Client: The target is a bacterial transposase IS116/IS110/IS902 C-terminal domain-containing protein.

Target sequence: MRYPYEELLTVAGIGKILGITIMLETGDINRFPTVSDYSSYCRCVSSKKISNGKKKGEGNKKNGNKYLAWAYVEAANFMRRYSTPARSWHQRKASKTNKIVAIKALSNKIARACYFIIKDQKPFDPKKLFQ

Starting minibinder: SMLLAMDEAFKDIRKIAKRAGSKGMMKYINAFYEKRSEFKDPNAKLTKDELSEFIVIVYNLEKVVAKSDVLKEMEPLLDRVPEALLNYVLSQ

Folding the sequences together gives this model.
């Protein structure tokens, strides 16, 4: 079974270099039983209620992968520039929250889409991203 | 080898960046050579994290070049670097 590198490249915002990062740092997708396990590893989802700490954390910094977090944020920044649906979604989210929360939320959507792209070995379906 | 292919490309990339006077490009070119100096054997096996450090450097350099007057001159040289990285990763 081949790694679905070419399928990753079908995501607007994931070029050759980010695709290499995602393939390299994700490895075997089956080590992530659920899409939420994967997105948490990518630090794309806030876990502030899970921290059990005195202070709200914006994510689980010790259990994630900084290169995947970086790659999906970079992909989100590019996607909002080149995809009108992504730009509109980001703008609406940012108006309700802020630009930082909005870009992290978009990066989470991309990471979750990539989980299924890798697992199912199928190209990106942009219609599903914002449904 | 991947390291030698990157050396060949960065030699010319550095010349163009110096001629352009770009501090932004030179920042990432210098970061490349600092990281590159950690590997004496051109056929060294790199860890996942070591590869990812090279990837981040190359990515950031591409972003600076994309906004520059030397994009057309740099593009063929920069295209060779992701190709070398991909071939190495796929060969593992």
């Amino acid at each position: 079974m081949r790694y679905p590198y070419e399928e990753l490249l079908t995501v607007a915002g994931i070029g050759k270099i980010l695709g290499i990062t995602i393939m390299l740092e994700t490895g075997d997708i089956n080590r992530f039983p659920t899409v939420s396990d994967y997105s948490s590893y990518c630090r794309c989802v806030s876990s502030k209620k899970i921290s059990n700490g005195k202070k709200k954390g914006e994510g689980n910094k010790k259990n994630g992968n900084k290169y995947l977090a970086w790659a999906y944020v970079e992909a989100a920044n590019f996607m909002r520039r080149y995809s009108t649906p992504a730009r509109s979604w980001h703008q609406r989210k940012a108006s309700k929250t802020n630009k930082i929360v909005a870009i992290k939320a978009l990066s989470n959507k991309i990471a979750r889409a990539c989980y299924f792209i890798i697992k199912d070995q199928k190209p990106f379906d942009p219609k599903k991203l914002f449904q | 080898s991947m390291l030698l292919a990157m050396d060949e490309a960065f030699k010319d990339i550095r010349k163009i960046a110096k001629r352009a006077g770009s501090k932004g490009m030179m920042k990432y070119i210098n970061a490349f050579y600092e990281k590159r100096s950690e590997f004496k054997d051109p056929n060294a096996k790199l860890t996942k994290d070591e590869l990812s450090e090279f990837i981040v450097i190359v990515y950031n350099l591409e972003k600076v070049v994309a906004k520059s007057d030397v994009l057309k001159e740099m593009e063929p040289l920069l295209d060779r670097v992701p190709e070398a990285l991909l071939n190495y990763v796929l060969s593992q």

Consultant: Every structure and outcome here is a computational prediction, not a laboratory measurement.

Client: Is asparagine in place of the binder's Ser52 an improvement or a regression?

Consultant: A predicted improvement, so this becomes the parent sequence. On binder helix 3, serine hydrogen-bonds to target Glu25 and rests against target Tyr67. The longer amide keeps both contacts and adds a hydrogen bond to target Thr21, which may explain the gain.

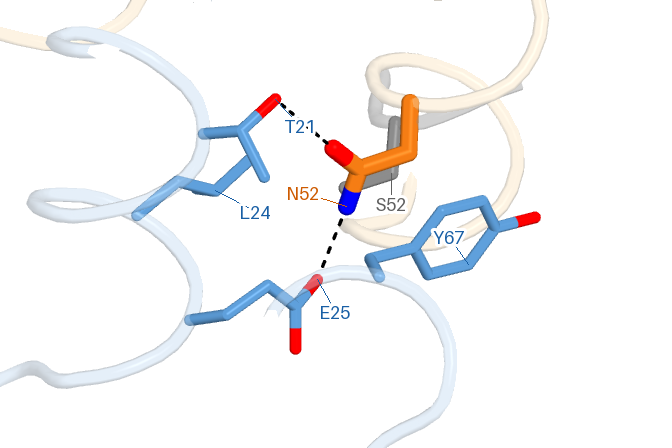
Asparagine (orange) in place of Ser52 (gray), with target Thr21, Leu24, Glu25 and Tyr67 (blue). Each close-up shows one of several predicted models, with close polar atoms joined by dashes; some don't hold up in repeat predictions, and the text doesn't count them.

Client: How does it bind with lysine in place of Ile55 and valine in place of Leu90?

Consultant: More weakly, the predictions say. Lysine loses isoleucine's contact with target Trp70 and brings a charge beside the target's nonpolar Ile20. Valine, on binder helix 4, hardly reaches target Met23, which leucine covers. Either mutation could be responsible.

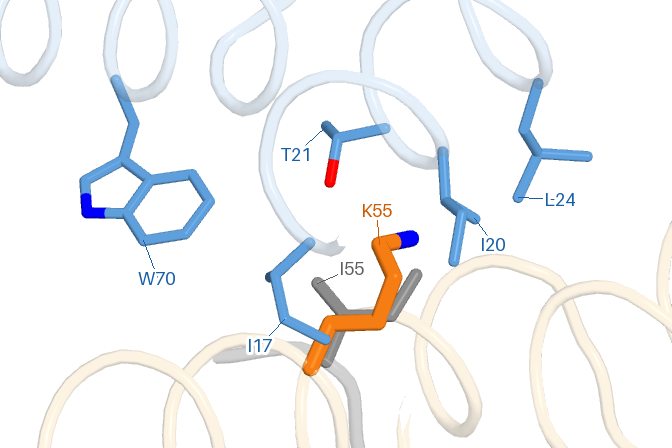
Lysine in place of Ile55, with target Ile20, Thr21 and Trp70.

Client: Would I regret ordering tyrosine in place of Asn52?

Consultant: Not really; predicted binding is about the same. The ring keeps the hydrogen bond to target Glu25 and trades the one to target Thr21 for packing against that residue and target Leu24. These effects may cancel, and asparagine stays.

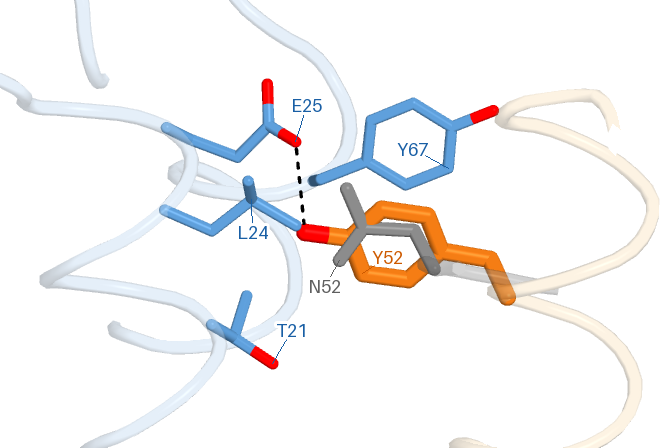
Tyrosine in place of Asn52, with target Thr21, Leu24, Glu25 and Tyr67.

Client: Would isoleucine in place of Tyr59 strengthen the grip?

Consultant: No, it greatly weakens the predicted grip. This helix 3 tyrosine lies against target Ile17, Leu18, Trp70 and Glu74, hydrogen-bonding to the last. Isoleucine keeps the nonpolar partners but loses the glutamate, suggesting that the ring's reach and polar tip matter.

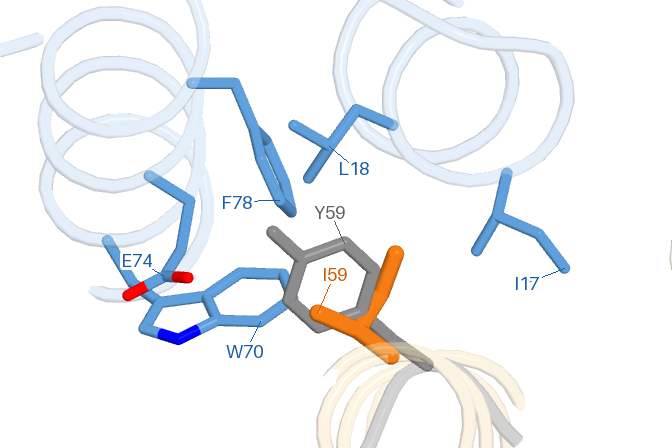
Isoleucine in place of Tyr59, with target Ile17, Leu18, Trp70 and Glu74.

Client: If we put tyrosine in place of Leu85, do we lose affinity?

Consultant: Yes, predicted affinity falls sharply. From helix 4, leucine only grazes target Ile17 and Ile20. Tyrosine presses on the latter, while binder Asn52 loses its bond to target Thr21. Perhaps the bulky ring shifts how the binder sits.

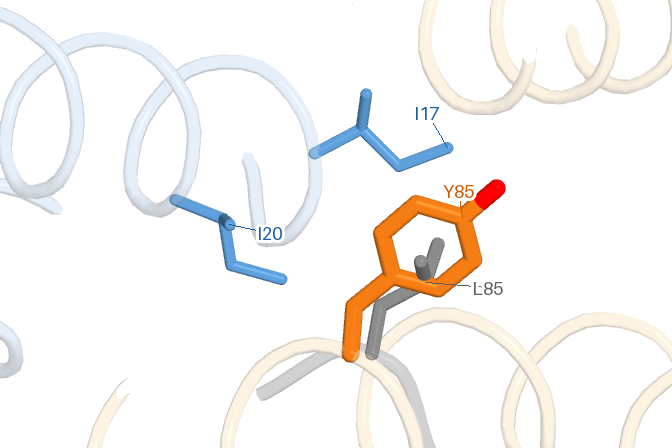
Tyrosine in place of Leu85, with target Ile17 and Ile20.

Client: Is phenylalanine in place of Leu85, with isoleucine in place of Leu86, an improvement or a regression?

Consultant: A large predicted regression. Isoleucine retains leucine's contacts with target Tyr5 and Ile20, and phenylalanine also meets Ile20, but binder Leu90 leaves target Met23. A ring at 85 again looks suspect, though this step doesn't isolate it.

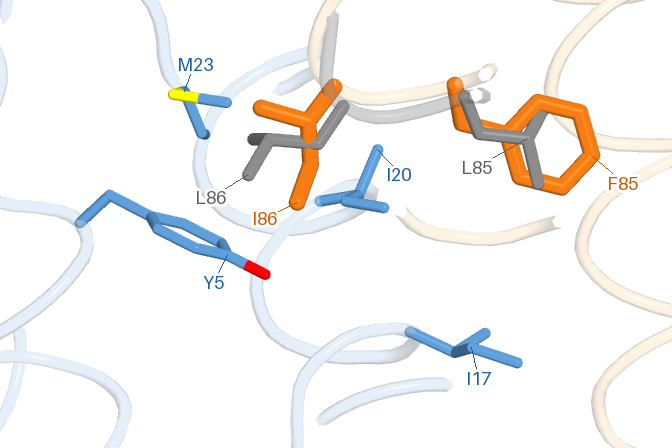
Phenylalanine in place of Leu85 and isoleucine in place of Leu86, with target Tyr5, Ile20 and Met23.

Client: Describe how the variant with methionine in place of Tyr59 binds.

Consultant: It is predicted to bind more weakly than the parent sequence. Methionine keeps target Ile17, Leu18 and Trp70 and adds target Phe78, but that extra nonpolar contact apparently cannot replace the ring and its hydrogen bond to target Glu74.

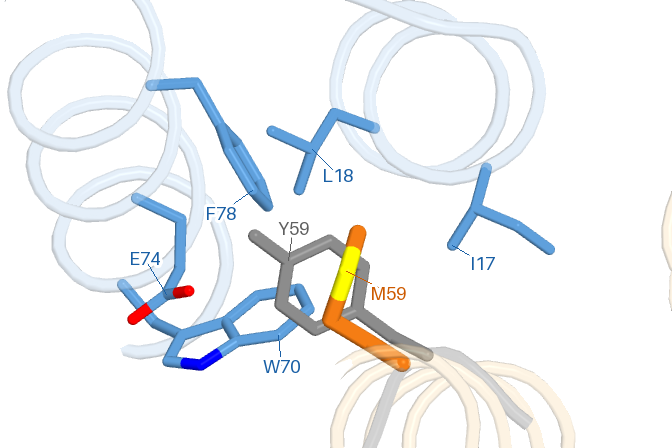
Methionine in place of Tyr59, with target Trp70, Glu74 and Phe78.

Client: Would I regret serine in place of Asn52 plus histidine in place of Tyr59?

Consultant: Probably; computed binding gets much worse. Serine gives up the bond to target Thr21. Histidine keeps all of tyrosine's partners, including the bond to target Glu74, and adds target Phe78. The contacts don't explain so large a drop.

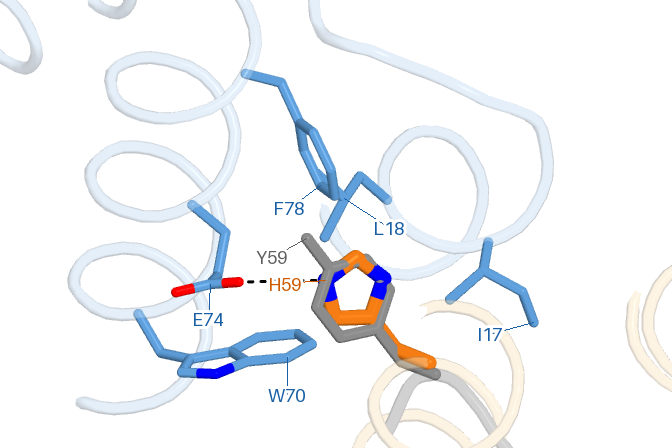
Histidine in place of Tyr59, with target Trp70, Glu74 and Phe78.

Client: Would isoleucine in place of both Val56 and Leu85 strengthen the grip?

Consultant: Yes, predicted binding strengthens, and both join the parent sequence. Binder Ile56 offers one more carbon than valine to the same rings, target Tyr67 and Trp70, while binder Ile85 settles against target Ile20. Snugger nonpolar packing is plausible, but neither mutation can be credited alone.

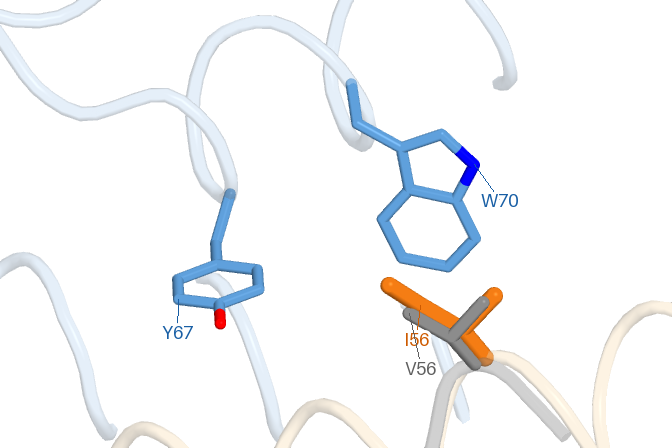
Isoleucine in place of Val56, with target Tyr67 and Trp70.

Client: With tyrosine in place of Asn52 and leucine in place of Pro82, do we lose affinity?

Consultant: Yes, modelled affinity falls. Leucine, on helix 4, adds target Lys16 to proline's contact with target Ile17. Tyrosine again drops the bond to target Thr21 and takes over target Leu24 from binder Lys48 and Leu51. Since tyrosine alone is neutral in the earlier parent sequence, losing the rigid proline may be the cost.

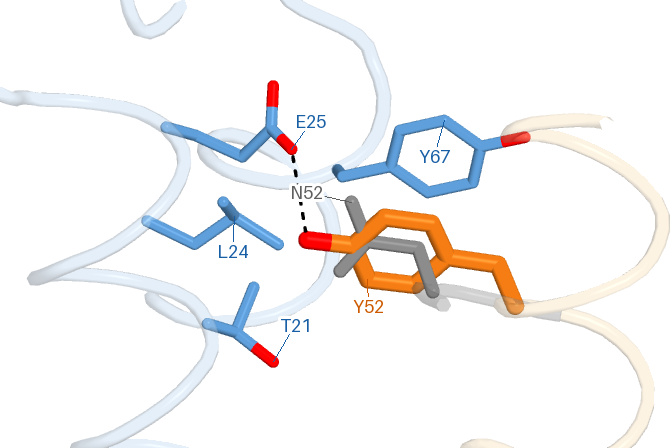
Tyrosine in place of Asn52, beside target Thr21, Leu24, Glu25 and Tyr67.

Client: Is phenylalanine in place of Leu86 an improvement or a regression?

Consultant: Neither; it is predicted to perform on par, so leucine stays. Both side chains touch target Tyr5 and Ile20. The ring also reaches target Met23, with no evident benefit.

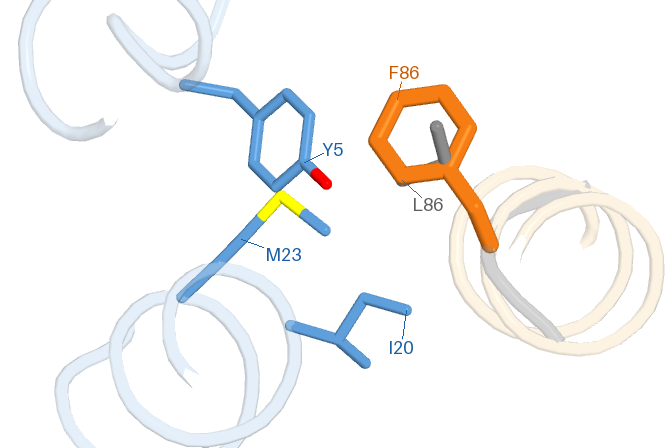
Phenylalanine in place of Leu86, with target Tyr5, Ile20 and Met23.

Client: How does it bind with glutamine in place of Lys63 and alanine in place of Leu86?

Consultant: More weakly than the parent sequence, by prediction. Neutral glutamine forfeits the salt bridge from helix 3 to target Glu74. Alanine still meets target Tyr5 and Ile20, but has less surface to bury. Either loss could matter.

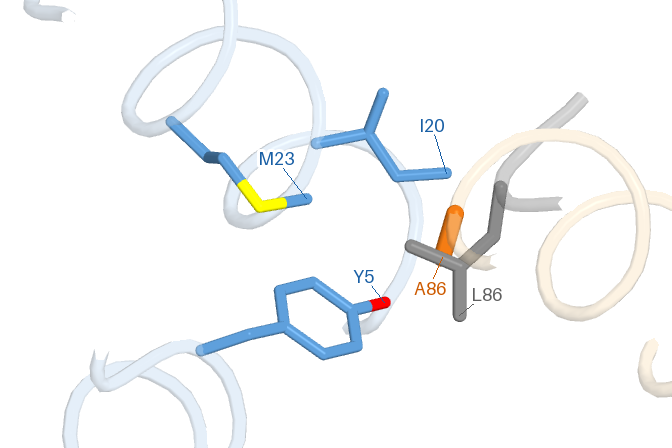
Alanine in place of Leu86, with target Tyr5, Ile20 and Met23.

Client: Would I regret ordering arginine in place of Lys48 with leucine in place of Ile55?

Consultant: No, predicted binding improves, and both enter the parent sequence. On helix 3, arginine keeps lysine's contacts with target Leu24 and Glu25 and adds a salt bridge to that glutamate. Leucine holds target Ile20 while exchanging target Trp70 for Ile17. The gain could come from charge pairing, shape or both.

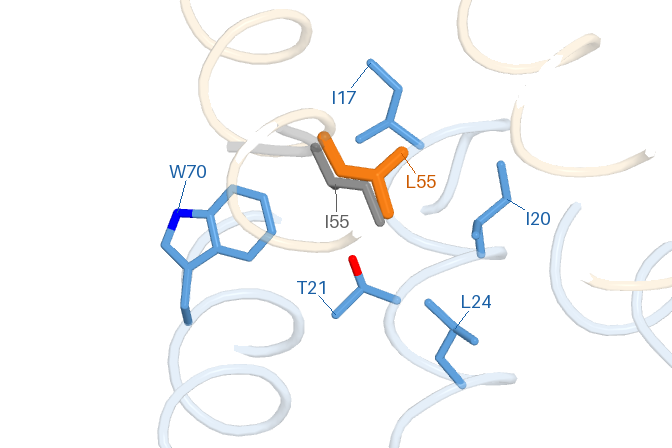
Leucine in place of Ile55, with target Ile17, Ile20 and Trp70.

Client: Do we lose affinity with lysine in place of Leu51 and threonine in place of Ile85?

Consultant: Yes, it is expected to fall. Lysine still leans on target Leu24, and threonine meets target Ile20, which isoleucine now only brushes. Both put polar groups near greasy side chains, probably a poor exchange for contact with water.

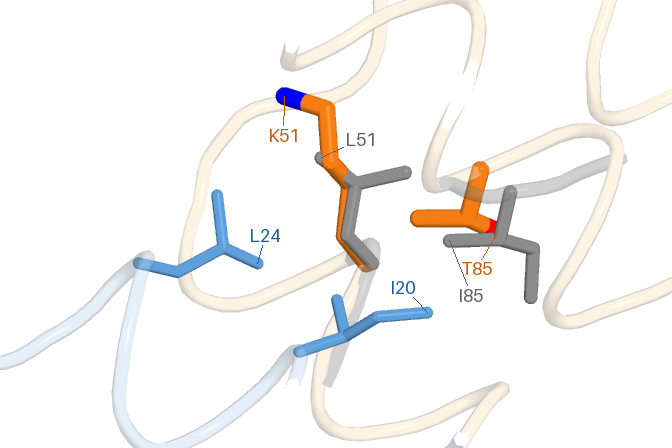
Lysine in place of Leu51 and threonine in place of Ile85, with target Ile20 and Leu24.

Client: Is valine in place of Asp49 an improvement or a regression?

Consultant: Neither; the predictions put it on par, and aspartate stays. Valine loses the hydrogen bond and most of the contact with target Tyr67, suggesting that this interaction contributes little.

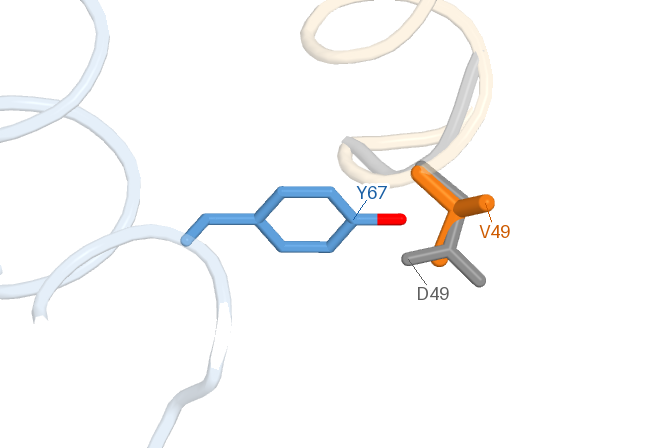
Valine in place of Asp49, with target Tyr67.

Client: And lysine in place of Arg48 with phenylalanine in place of Leu55: improvement or regression?

Consultant: A large computed regression. The salt bridge to target Glu25 disappears. Phenylalanine leaves target Ile17 for target Thr21 and Leu24, and binder Asn52 loses its bond to that threonine. Crowding may compound the lost charge pair.

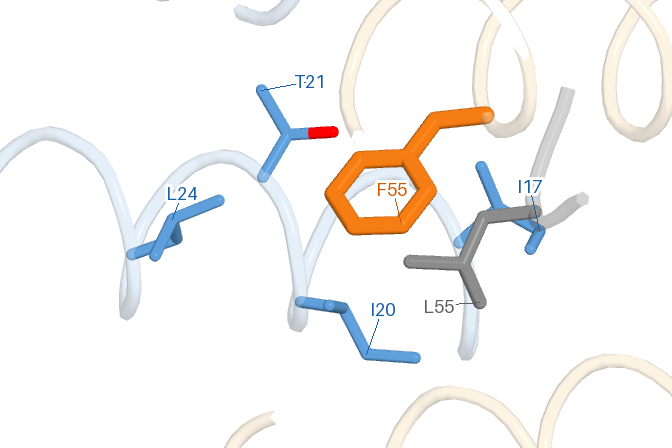
Phenylalanine in place of Leu55, with target Ile17, Ile20, Thr21 and Leu24.

Client: Describe binding with serine in place of Asn52 and histidine in place of Tyr59, now in the current parent sequence.

Consultant: It is predicted to bind about as well as the parent sequence, which stays. Again the bond to target Thr21 goes and the one to target Glu74 survives. The mutations adopted in between may cushion this pair, though the contacts don't show how.

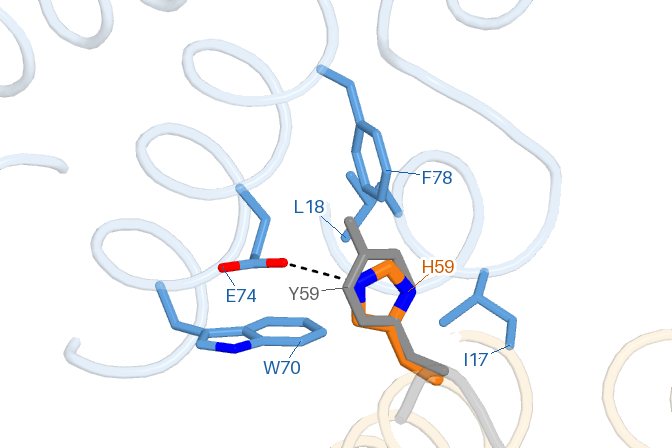
Histidine in place of Tyr59, with target Ile17, Leu18, Trp70 and Glu74.

Client: Would I regret phenylalanine in place of Leu55 with serine in place of Glu62?

Consultant: Probably; predicted binding gets much worse. The short serine loses glutamate's contact with target Ile17. Phenylalanine keeps target Ile17 and Ile20 and adds target Leu24, while binder Leu90 comes off target Met23. The ring may be too bulky, though no step tests it alone.

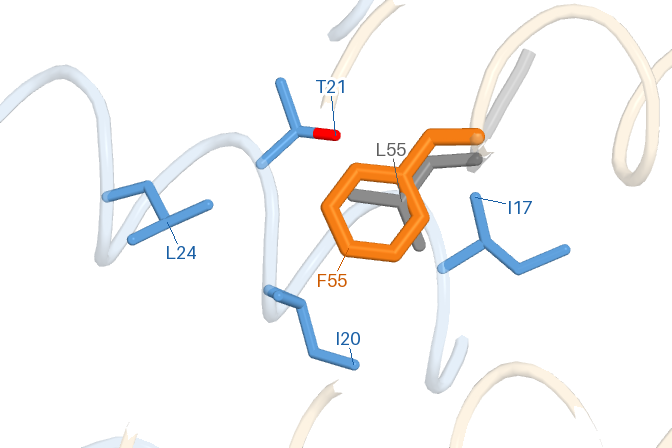
Phenylalanine in place of Leu55, beside target Ile17, Ile20 and Leu24.

Client: Which design comes out best overall?

Consultant: The one carrying Arg48, Asn52, Leu55, Ile56 and Ile85. It is predicted to bind far better than the start, with a confidently modelled interface.

Its sequence: SMLLAMDEAFKDIRKIAKRAGSKGMMKYINAFYEKRSEFKDPNAKLTRDELNEFLIIVYNLEKVVAKSDVLKEMEPLLDRVPEAILNYVLSQ

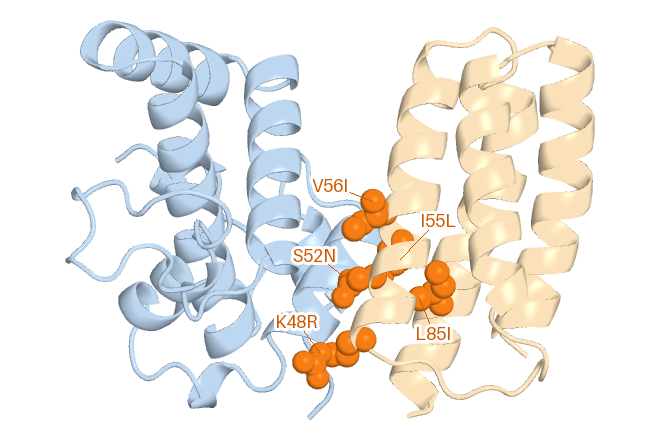
The whole final complex, target pale blue and binder pale orange, with side chains that differ from the start as orange spheres.

Client: What does this target want from a binder?

Consultant: The predictions favor medium-sized aliphatic side chains from helices 3 and 4 over its nonpolar surface: binder Leu51 on target Leu24, binder Leu55, Ile85 and Leu86 around target Ile20, binder Ile56 on target Tyr67 and Trp70, and binder Leu90 on target Met23. They also favor matched polar partners: binder Arg48 and Asn52 for target Glu25, with the asparagine reaching target Thr21, and binder Tyr59 and Lys63 for target Glu74.

They argue against isoleucine or methionine at binder position 59 and tyrosine at 85. Less certainly, because the mutations come paired, they disfavor phenylalanine at 55 or 85, lysine at 51 or 55, threonine at 85 and leucine at 82. Valine at 49, tyrosine at 52 and phenylalanine at 86 each appear tolerated, without gain.